The target is a PAS fold-4 domain-containing protein from Bradyrhizobium, and the sequence shown may be just one domain of it.

Target: MTSRFQREFETAVTPLLLVDPRPGLHIVESNHAYAAATMIDPSKVAGEKMFDVFPDNPDDPLADGVANLFASLRTVAQTGQPHAMAIQRYDVRSPNGGFVERYWQPLNSPVLNEAGDLAFILHRVVDVTALHVHRVSES

The site spans a stretch of β-strands together with neighbouring helices and loops. The binder is a 68-residue miniprotein with two helices joined by a loop.

Starting design: QSKAYAKFLERFLDQASQQFDNMFESLKEEFEKEGGTVDEEKLRKELEEIFRQMIIEQLKFLIFLLNQ

Modelled complex:
């Protein structure tokens, strides 16, 4: 992997997470935009299990972000095709403690190697919290 | 090989288009609830530019990774 790819991935404005599709779903790399959006340190999450880094909010008994995201990633792995998720509530841990309410629009895309095998999943998110909170407050 | 890339790209763009449509309708609904009139052409163009940038960046990384 060239240093040019590394710099472009790190500085892209699109929030991107590269995920190992094998059991465990370990984070390969987070770019800066994804880390900023999810309030993590990208240098500390590489190699960690994705759902250890991003667990469901334990104070929300209806939290299903892990289950929904896992199902989407499994669909990508099984079909080899991109999968756009519906808007997902998935709270994230604040650096100051506690979980912060967030809503996302994820798109998960397969990355195949030359042999045609699934090498990675590219997980892109868009933070749509401001849009979603605005709609709910008006009901 | 080239058919596989074309089918992948078609599916990727279809999925991105569905997300665009959902966000466009959500924004339009919010503005209409406030009693305003939505300039759909302006809203569409602004949202298209945002999605175009995201799609271009995603495709650059997908294509680069495929060539590893």
């Amino acid at each position: 992997m060239t240093s040019r790819f590394q710099r472009e991935f790190e500085t892209a404005v699109t929030p991107l997470l590269l995920v190992d599709p094998r059991p465990g779903l370990h984070i390969v790399e987070s770019n800066h935009a994804y880390a900023a959006a999810t309030m993590i340190d990208p240098s500390k999450v590489a190699g960690e299990k994705m759902f250890d880094v991003f667990p469901d909010n334990p104070d929300d008994p209806l939290a299903d972000g892990v289950a929904n995201l896992f199902a989407s990633l499994r669909t990508v792995a099984q079909t080899g095709q991109p999968h756009a998720m519906a808007i997902q509530r998935y709270d994230v841990r604040s650096p100051n403690g506690g979980f912060v309410e967030r809503y996302w629009q994820p798109l998960n895309s397969p990355v195949l190697n030359e042999a045609g095998d699934l090498a990675f999943i590219l997980h892109r998110v868009v933070d749509v919290t401001a849009l979603h909170v605005h709609r709910v407050s008006e009901s | 090989q080239s058919k596989a890339y074309a089918k992948f790209l078609e599916r990727f763009l279809d999925q991105a288009s569905q997300q665009f449509d959902n966000m466009f309708e959500s924004l339009k609904e919010e503005f209409e609830k406030e009693g305003g009139t939505v300039d759909e052409e302006k809203l569409r163009k602004e949202l298209e530019e945002i999605f175009r940038q995201m799609i271009i960046e995603q495709l650059k990384f997908l294509i680069f990774l495929l060539n590893q």

Every structure and binding outcome here comes from computation, not from measurement. Each round makes one swap in the binder and compares it with the best design so far. At first that is the starting design, which the prediction cannot place reliably on the target.

Round 1. Binder F61, in the second helix, has no contacts that can yet be assigned. What does F61W, a larger aromatic side chain, do?

Result: The variant is a poorer predicted binder. Its position on the target is still uncertain, so there are no contacts to explain the decline. F61 stays.

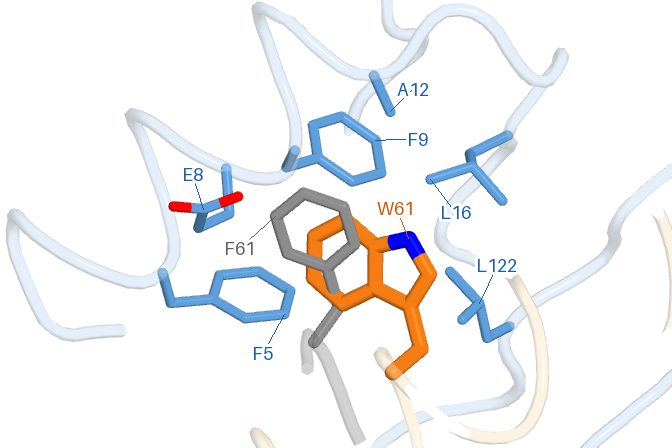
F61W near target F5, E8, F9, A12, L16 and L122, with the old side chain gray, the new one orange and target residues blue, as in all close-ups. In every panel, a dashed line is a polar contact in that particular model; the text follows the consensus of the predictions, so the two can differ.

Round 2. Binder M54 is also in the second helix, with its partners unknown. How does M54Q, polar but similar in length, fare?

Result: The swap is expected to reduce affinity. No dependable binding mode emerges, which leaves the cause open.

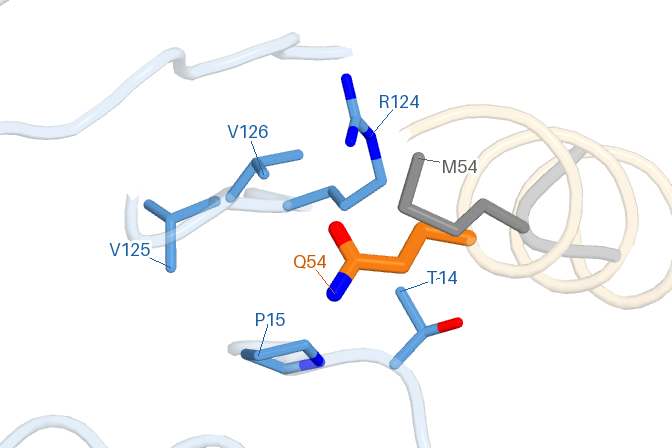
M54Q with target T14, P15, R124, V125 and V126.

Round 3. At the same position, what happens when M54A trims the methionine to a methyl group?

Result: Predicted binding is greatly improved. The binder now settles into a well-defined position, with A54 against target R124 on a strand. Since neither methionine nor glutamine allows this, a long side chain probably keeps the helix from lying close to the target. M54A is carried forward in the best design so far.

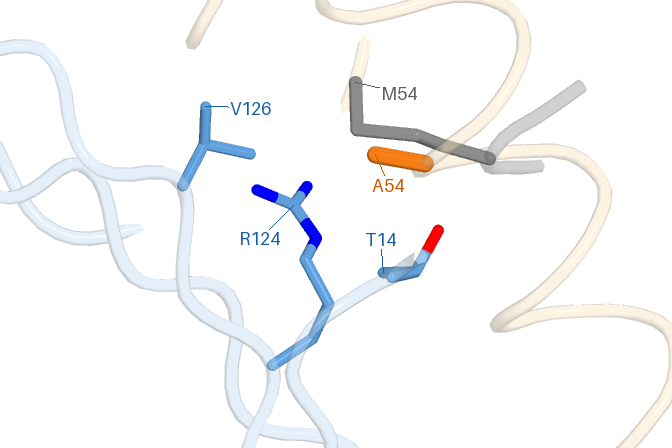
M54A beside target T14, R124 and V126.

Round 4. Binder L65, late in the second helix, rests against target F5 and V111. What comes of making it aromatic with L65F?

Result: Predicted binding is essentially unchanged. The ring keeps both partners and reaches target L18, while binder F8 meets target P82. This patch seems to accept either hydrophobic residue without rewarding the extra bulk. L65 is retained.

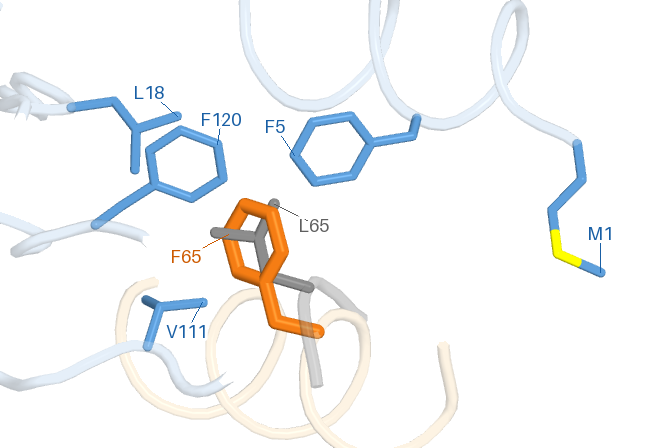
L65F among target M1, F5, L18, V111 and F120.

Round 5. Binder E57, in the second helix, lies against target A12 and T14. It hydrogen bonds to the backbone of target V13 and T14, and to the T14 side chain. What is the effect of E57S?

Result: This is expected to be a much weaker binder, and it can no longer be placed reliably. Serine can form hydrogen bonds, but is probably too short to hold this target loop as the glutamate does.

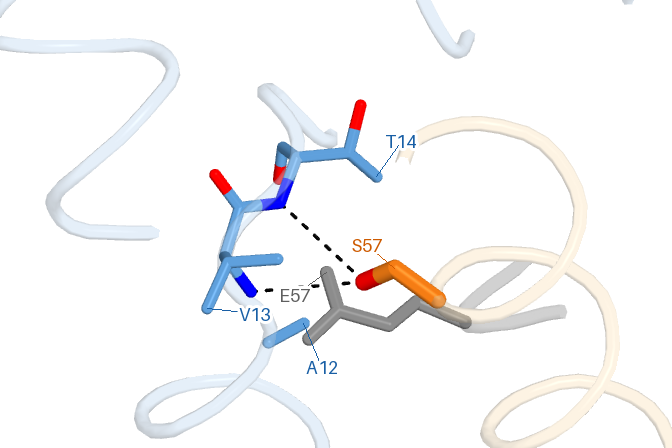
E57S at target A12, V13 and T14.

Round 6. Binder G36, in the connecting loop, makes no consistent contact with the target. Does adding a side chain through G36V matter?

Result: Predicted binding stays about level. The valine only grazes target V136, and binder F8 picks up target P82. Such a glancing contact apparently adds little, and the glycine remains.

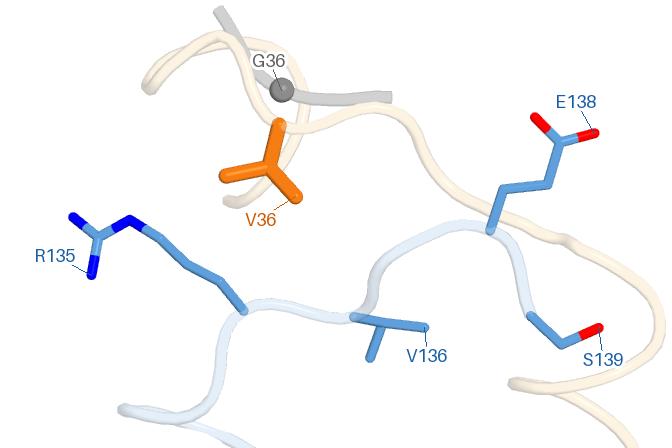
G36V near target R135, V136, E138 and S139.

Round 7. Binder F64, in the second helix, sits against F5 on a target helix. What follows when F64A removes its ring?

Result: The swap is expected to reduce affinity sharply. Alanine still touches target F5, so the size of the contact may be what counts: a methyl group covers far less of an aromatic partner than a ring does.

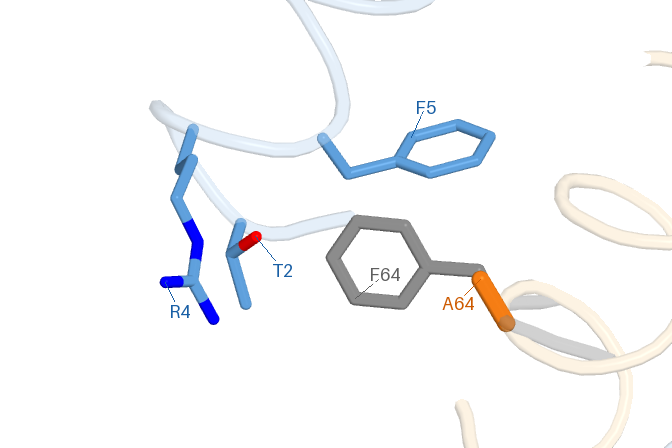
F64A with target T2, R4 and F5.

Round 8. Binder Q19, in the first helix, contacts target A84 and Q105. It hydrogen bonds to target Q105 and R124 and to the backbone of target M85 and P106. How does the shorter side chain of Q19S perform?

Result: Predicted binding is about the same. Serine keeps only the bond to target Q105, while binder R11 gains contact with target P82 and binder E30 with target H132. Either these gains compensate or glutamine's other bonds are worth little. The swap is not adopted.

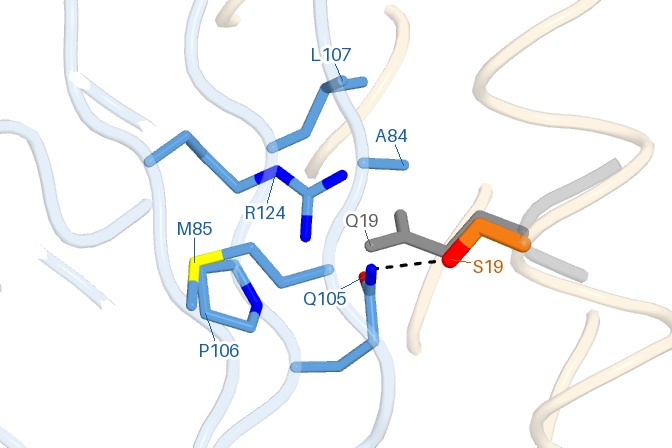
Q19S with target A84, M85, Q105, P106, L107 and R124.

Round 9. Binder Q58, in the second helix, lies across target L107 and R124, hydrogen bonding to the L107 backbone and to target S109 and R124. What does Q58A do?

Result: The variant is a far poorer predicted binder, with no well-defined position on the target. Glutamine's amide both donates and accepts hydrogen bonds, and probably ties the helix to the target's strands in a way alanine cannot.

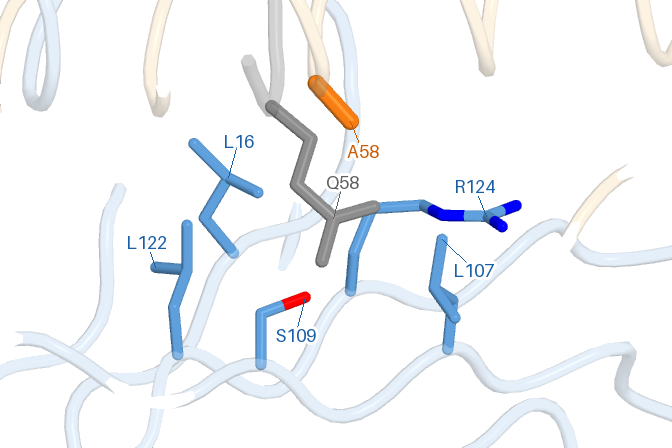
Q58A with target L16, L107, S109, L122 and R124.

Round 10. Binder R11, in the first helix, touches Q81 in a target loop and hydrogen bonds to it. How does the small, uncharged replacement R11T fare?

Result: Predicted binding is reduced. Threonine keeps both interactions with target Q81, and it joins binder F8 and F12 in touching target P82, although binder Q58 stops resting against target L107. These shifts do not clearly explain the decline. Threonine's β-branching, which suits helices poorly, may contribute.

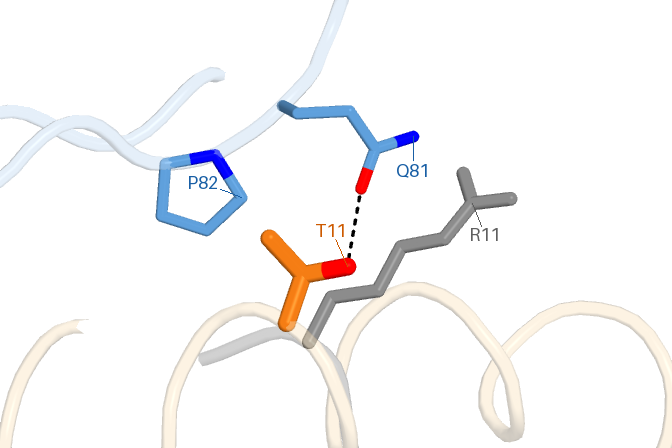
R11T beside target Q81 and P82.

Round 11. Binder F31, late in the first helix, leans on target R135 and V136. What happens with the smaller, polar side chain of F31N?

Result: Expected affinity hardly moves. Asparagine merely brushes target R135, suggesting that the ring's contact with this loop contributes little. The best design so far keeps F31.

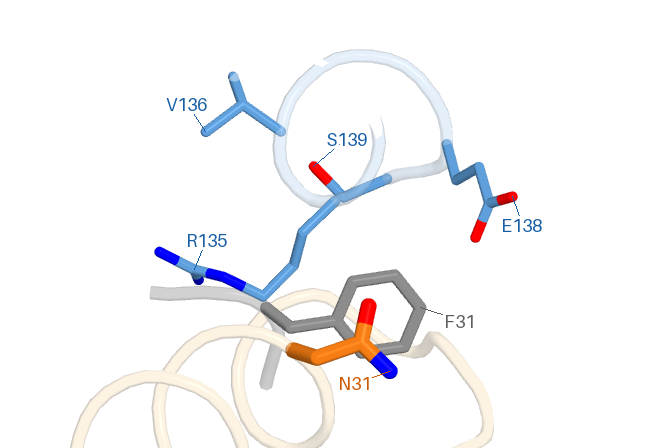
F31N near target R135, V136, E138 and S139.

Round 12. Binder M23, in the first helix, nestles against target I87 and Q105. What is the effect of M23K, which is similarly long but positively charged?

Result: Predicted binding is greatly reduced, and the binder's placement becomes uncertain. A likely cause is the cost of taking a charged group out of water and setting it beside the nonpolar target I87.

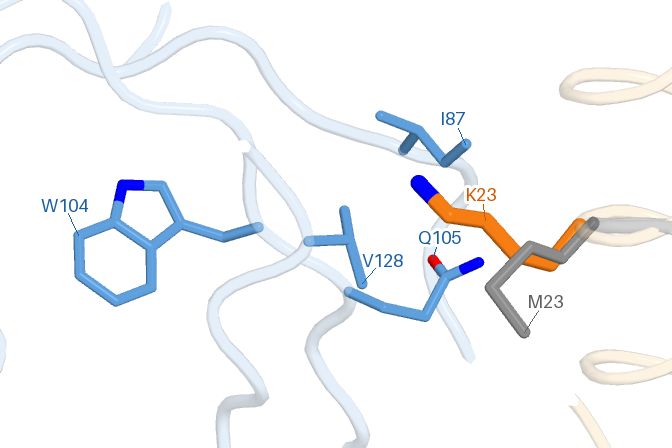
M23K, superimposed on the earlier design, with target I87, W104, Q105 and V128.

Round 13. Binder Q68, the C-terminal residue, just skims target M1 and T2. What does a hydrophobic residue do here, through Q68L?

Result: Predicted binding is effectively unchanged. Leucine finds no lasting partner, probably because chain ends tend to be mobile and exposed. Q68 stays.

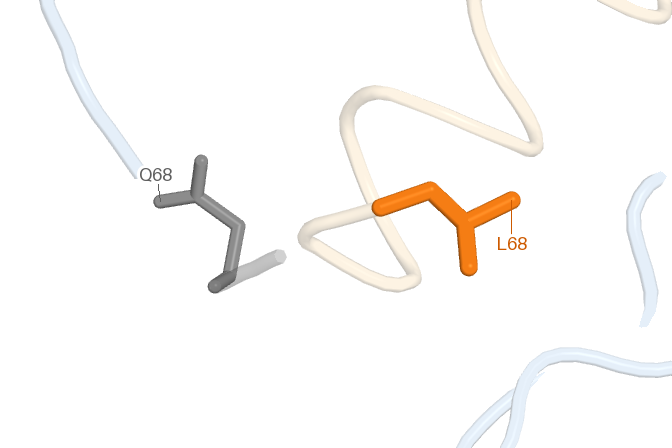
Q68L, with the earlier binder superimposed on the variant and no target residue near enough to draw.

Round 14. Binder E57 contacts target A12 and T14 and hydrogen bonds to the V13–T14 stretch of that loop. How does the nonpolar swap E57V compare?

Result: The variant is expected to be a weaker binder. Valine touches target T14 but makes none of the hydrogen bonds. Binder Q58 trades its bond to target S109 for one to the target L122 backbone, binder R11 gains target P82, and binder F31 loses target V136. Both replacements suggest that glutamate's reach and carboxylate matter, though valine's nonpolar contact may soften the loss relative to serine.

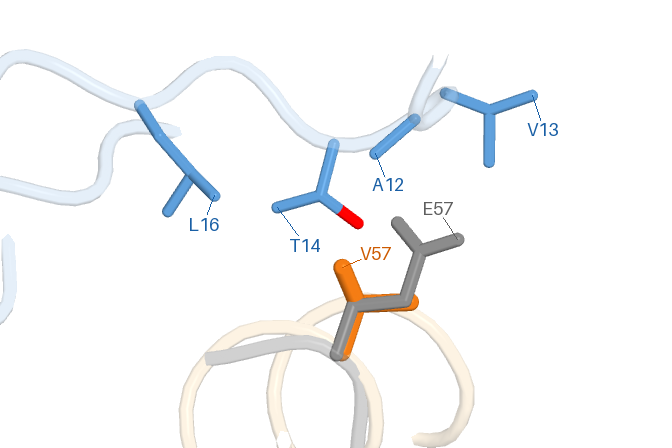
E57V with target A12, V13, T14 and L16.

Round 15. Binder E46, in the second helix, makes only slight contact with target L131. What comes of shortening it with E46S?

Result: The swap is expected to reduce affinity. Serine has no regular target partner, and binder F31 slips away from target V136. These small losses hardly explain the outcome; serine's lower tendency to form a helix may play a part.

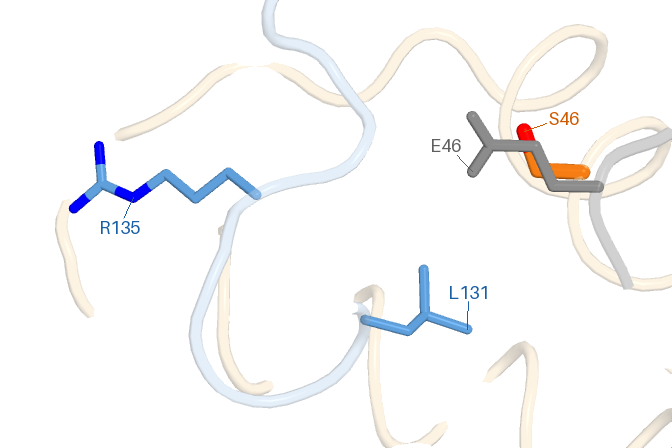
E46S near target L131 and R135.

Round 16. Binder R11 has its contact and hydrogen bond with target Q81. What happens when R11L puts a nonpolar side chain there?

Result: Predicted binding holds roughly steady. Leucine lies against target Q81 and P82 without the hydrogen bond. As threonine keeps that bond yet does worse, the bond seems not to be decisive. Arginine and leucine both favor helices, which may matter more. R11 is retained.

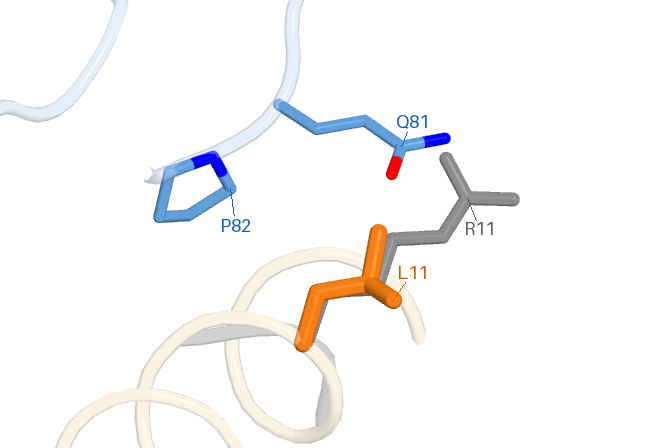
R11L beside target Q81 and P82.

Round 17. Binder L47, in the second helix, meets L131 on a target helix. What does the longer, charged side chain of L47R do?

Result: This is a much poorer predicted binder, and its binding mode is no longer well defined. Arginine probably spoils a leucine-to-leucine contact, and may also disturb the fit between the binder's own helices.

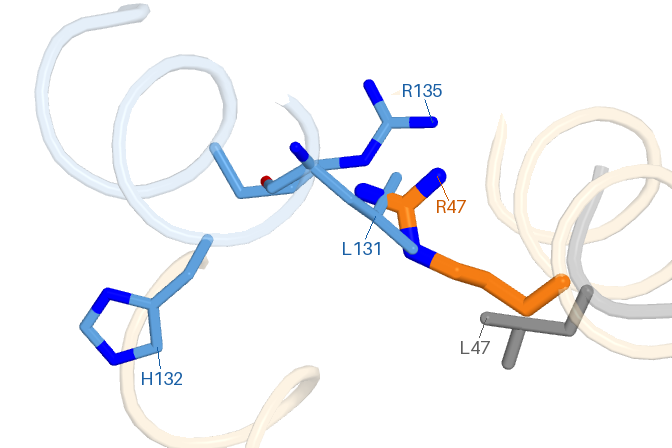
L47R, superimposed on the earlier design, with target L131, H132 and R135.

Round 18. Binder Q19 contacts target A84 and Q105, with hydrogen bonds to target Q105, R124 and the nearby backbone. What is the effect of Q19E, which keeps the shape and adds a negative charge?

Result: The swap is expected to enhance affinity. Glutamate forms a salt bridge with target R124, keeps its interactions with target A84 and Q105, and adds target L107, while the backbone bonds disappear. Binder R11 and E30 gain target P82 and H132, but they also do so with serine, which brings no benefit. The charge pairing is therefore the likelier reason. Q19E joins M54A in the best design so far.

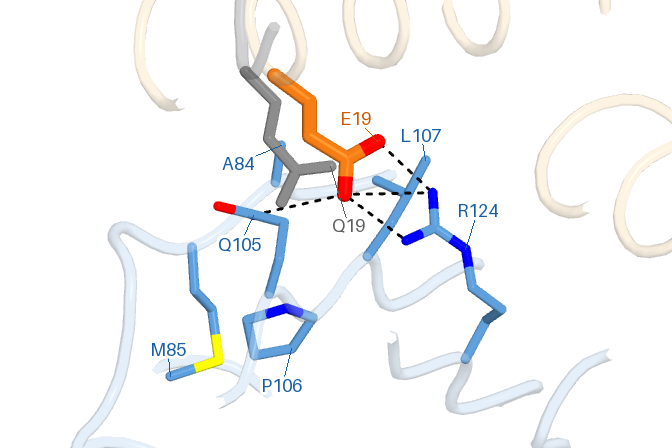
Q19E with target A84, M85, Q105, P106, L107 and R124.

Round 19. Binder L62, in the second helix, sits against S109 and L122 on the target's strands. How does a negative charge fare here, with L62E?

Result: Predicted binding is greatly reduced. Glutamate keeps no stable contact with the target. Binder E57 gains target V13 and binder F61 gains target L122, but binder R11 loses target Q81 and binder F12 loses target L107. A carboxylate probably suits this largely nonpolar spot badly and shifts the binder's seating. L62 stays.

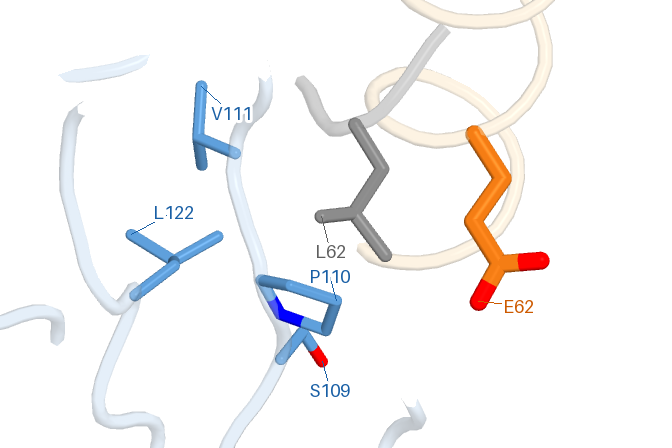
L62E with target S109, P110, V111 and L122.

The best design overall carries M54A and Q19E. It is a far better predicted binder than the starting design, and its interface is modelled with confidence.

Final design: QSKAYAKFLERFLDQASQEFDNMFESLKEEFEKEGGTVDEEKLRKELEEIFRQAIIEQLKFLIFLLNQ

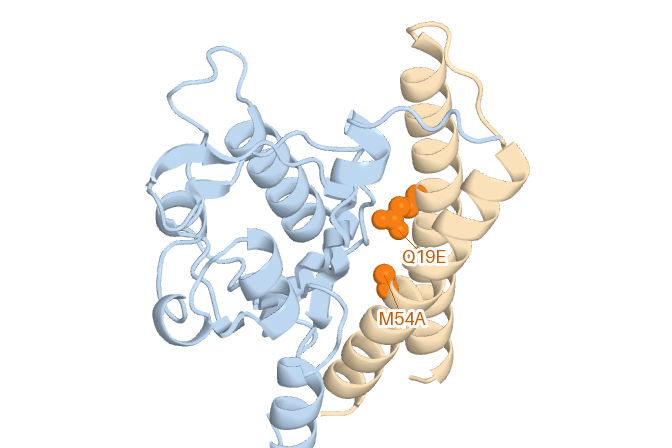
The whole final complex, with the target pale blue, the binder pale orange and the side chains that differ from the start as orange spheres.

What does this target want from a binder? The predictions favor a particular arrangement around target R124: a small side chain at binder position 54, a glutamate at 19 to pair with the arginine's charge, and a glutamine at 58 to hydrogen bond to it and to target L107 and S109. They also favor a glutamate at binder position 57, long enough to hydrogen bond with the target loop at V13 and T14.

Around these polar anchors, the predictions favor nonpolar side chains: binder M23 against target I87, binder L47 by target L131, binder L62 against target L122, and the ring of binder F64 on target F5. Binder F61 lies among target F5, E8, F9, A12 and L16 in the final model, though its one replacement is tested only before the binder has a clear position. Binder positions 31, 36, 65 and 68 tolerate the swaps tried, and an added contact alone is no sign of stronger predicted binding.

The predictions argue against long side chains at binder position 54, against the charges tried at 23, 47 and 62, and against shortening 57, 58 or 64. Threonine at 11 and serine at 46 are also disfavored, for reasons the contacts leave unclear.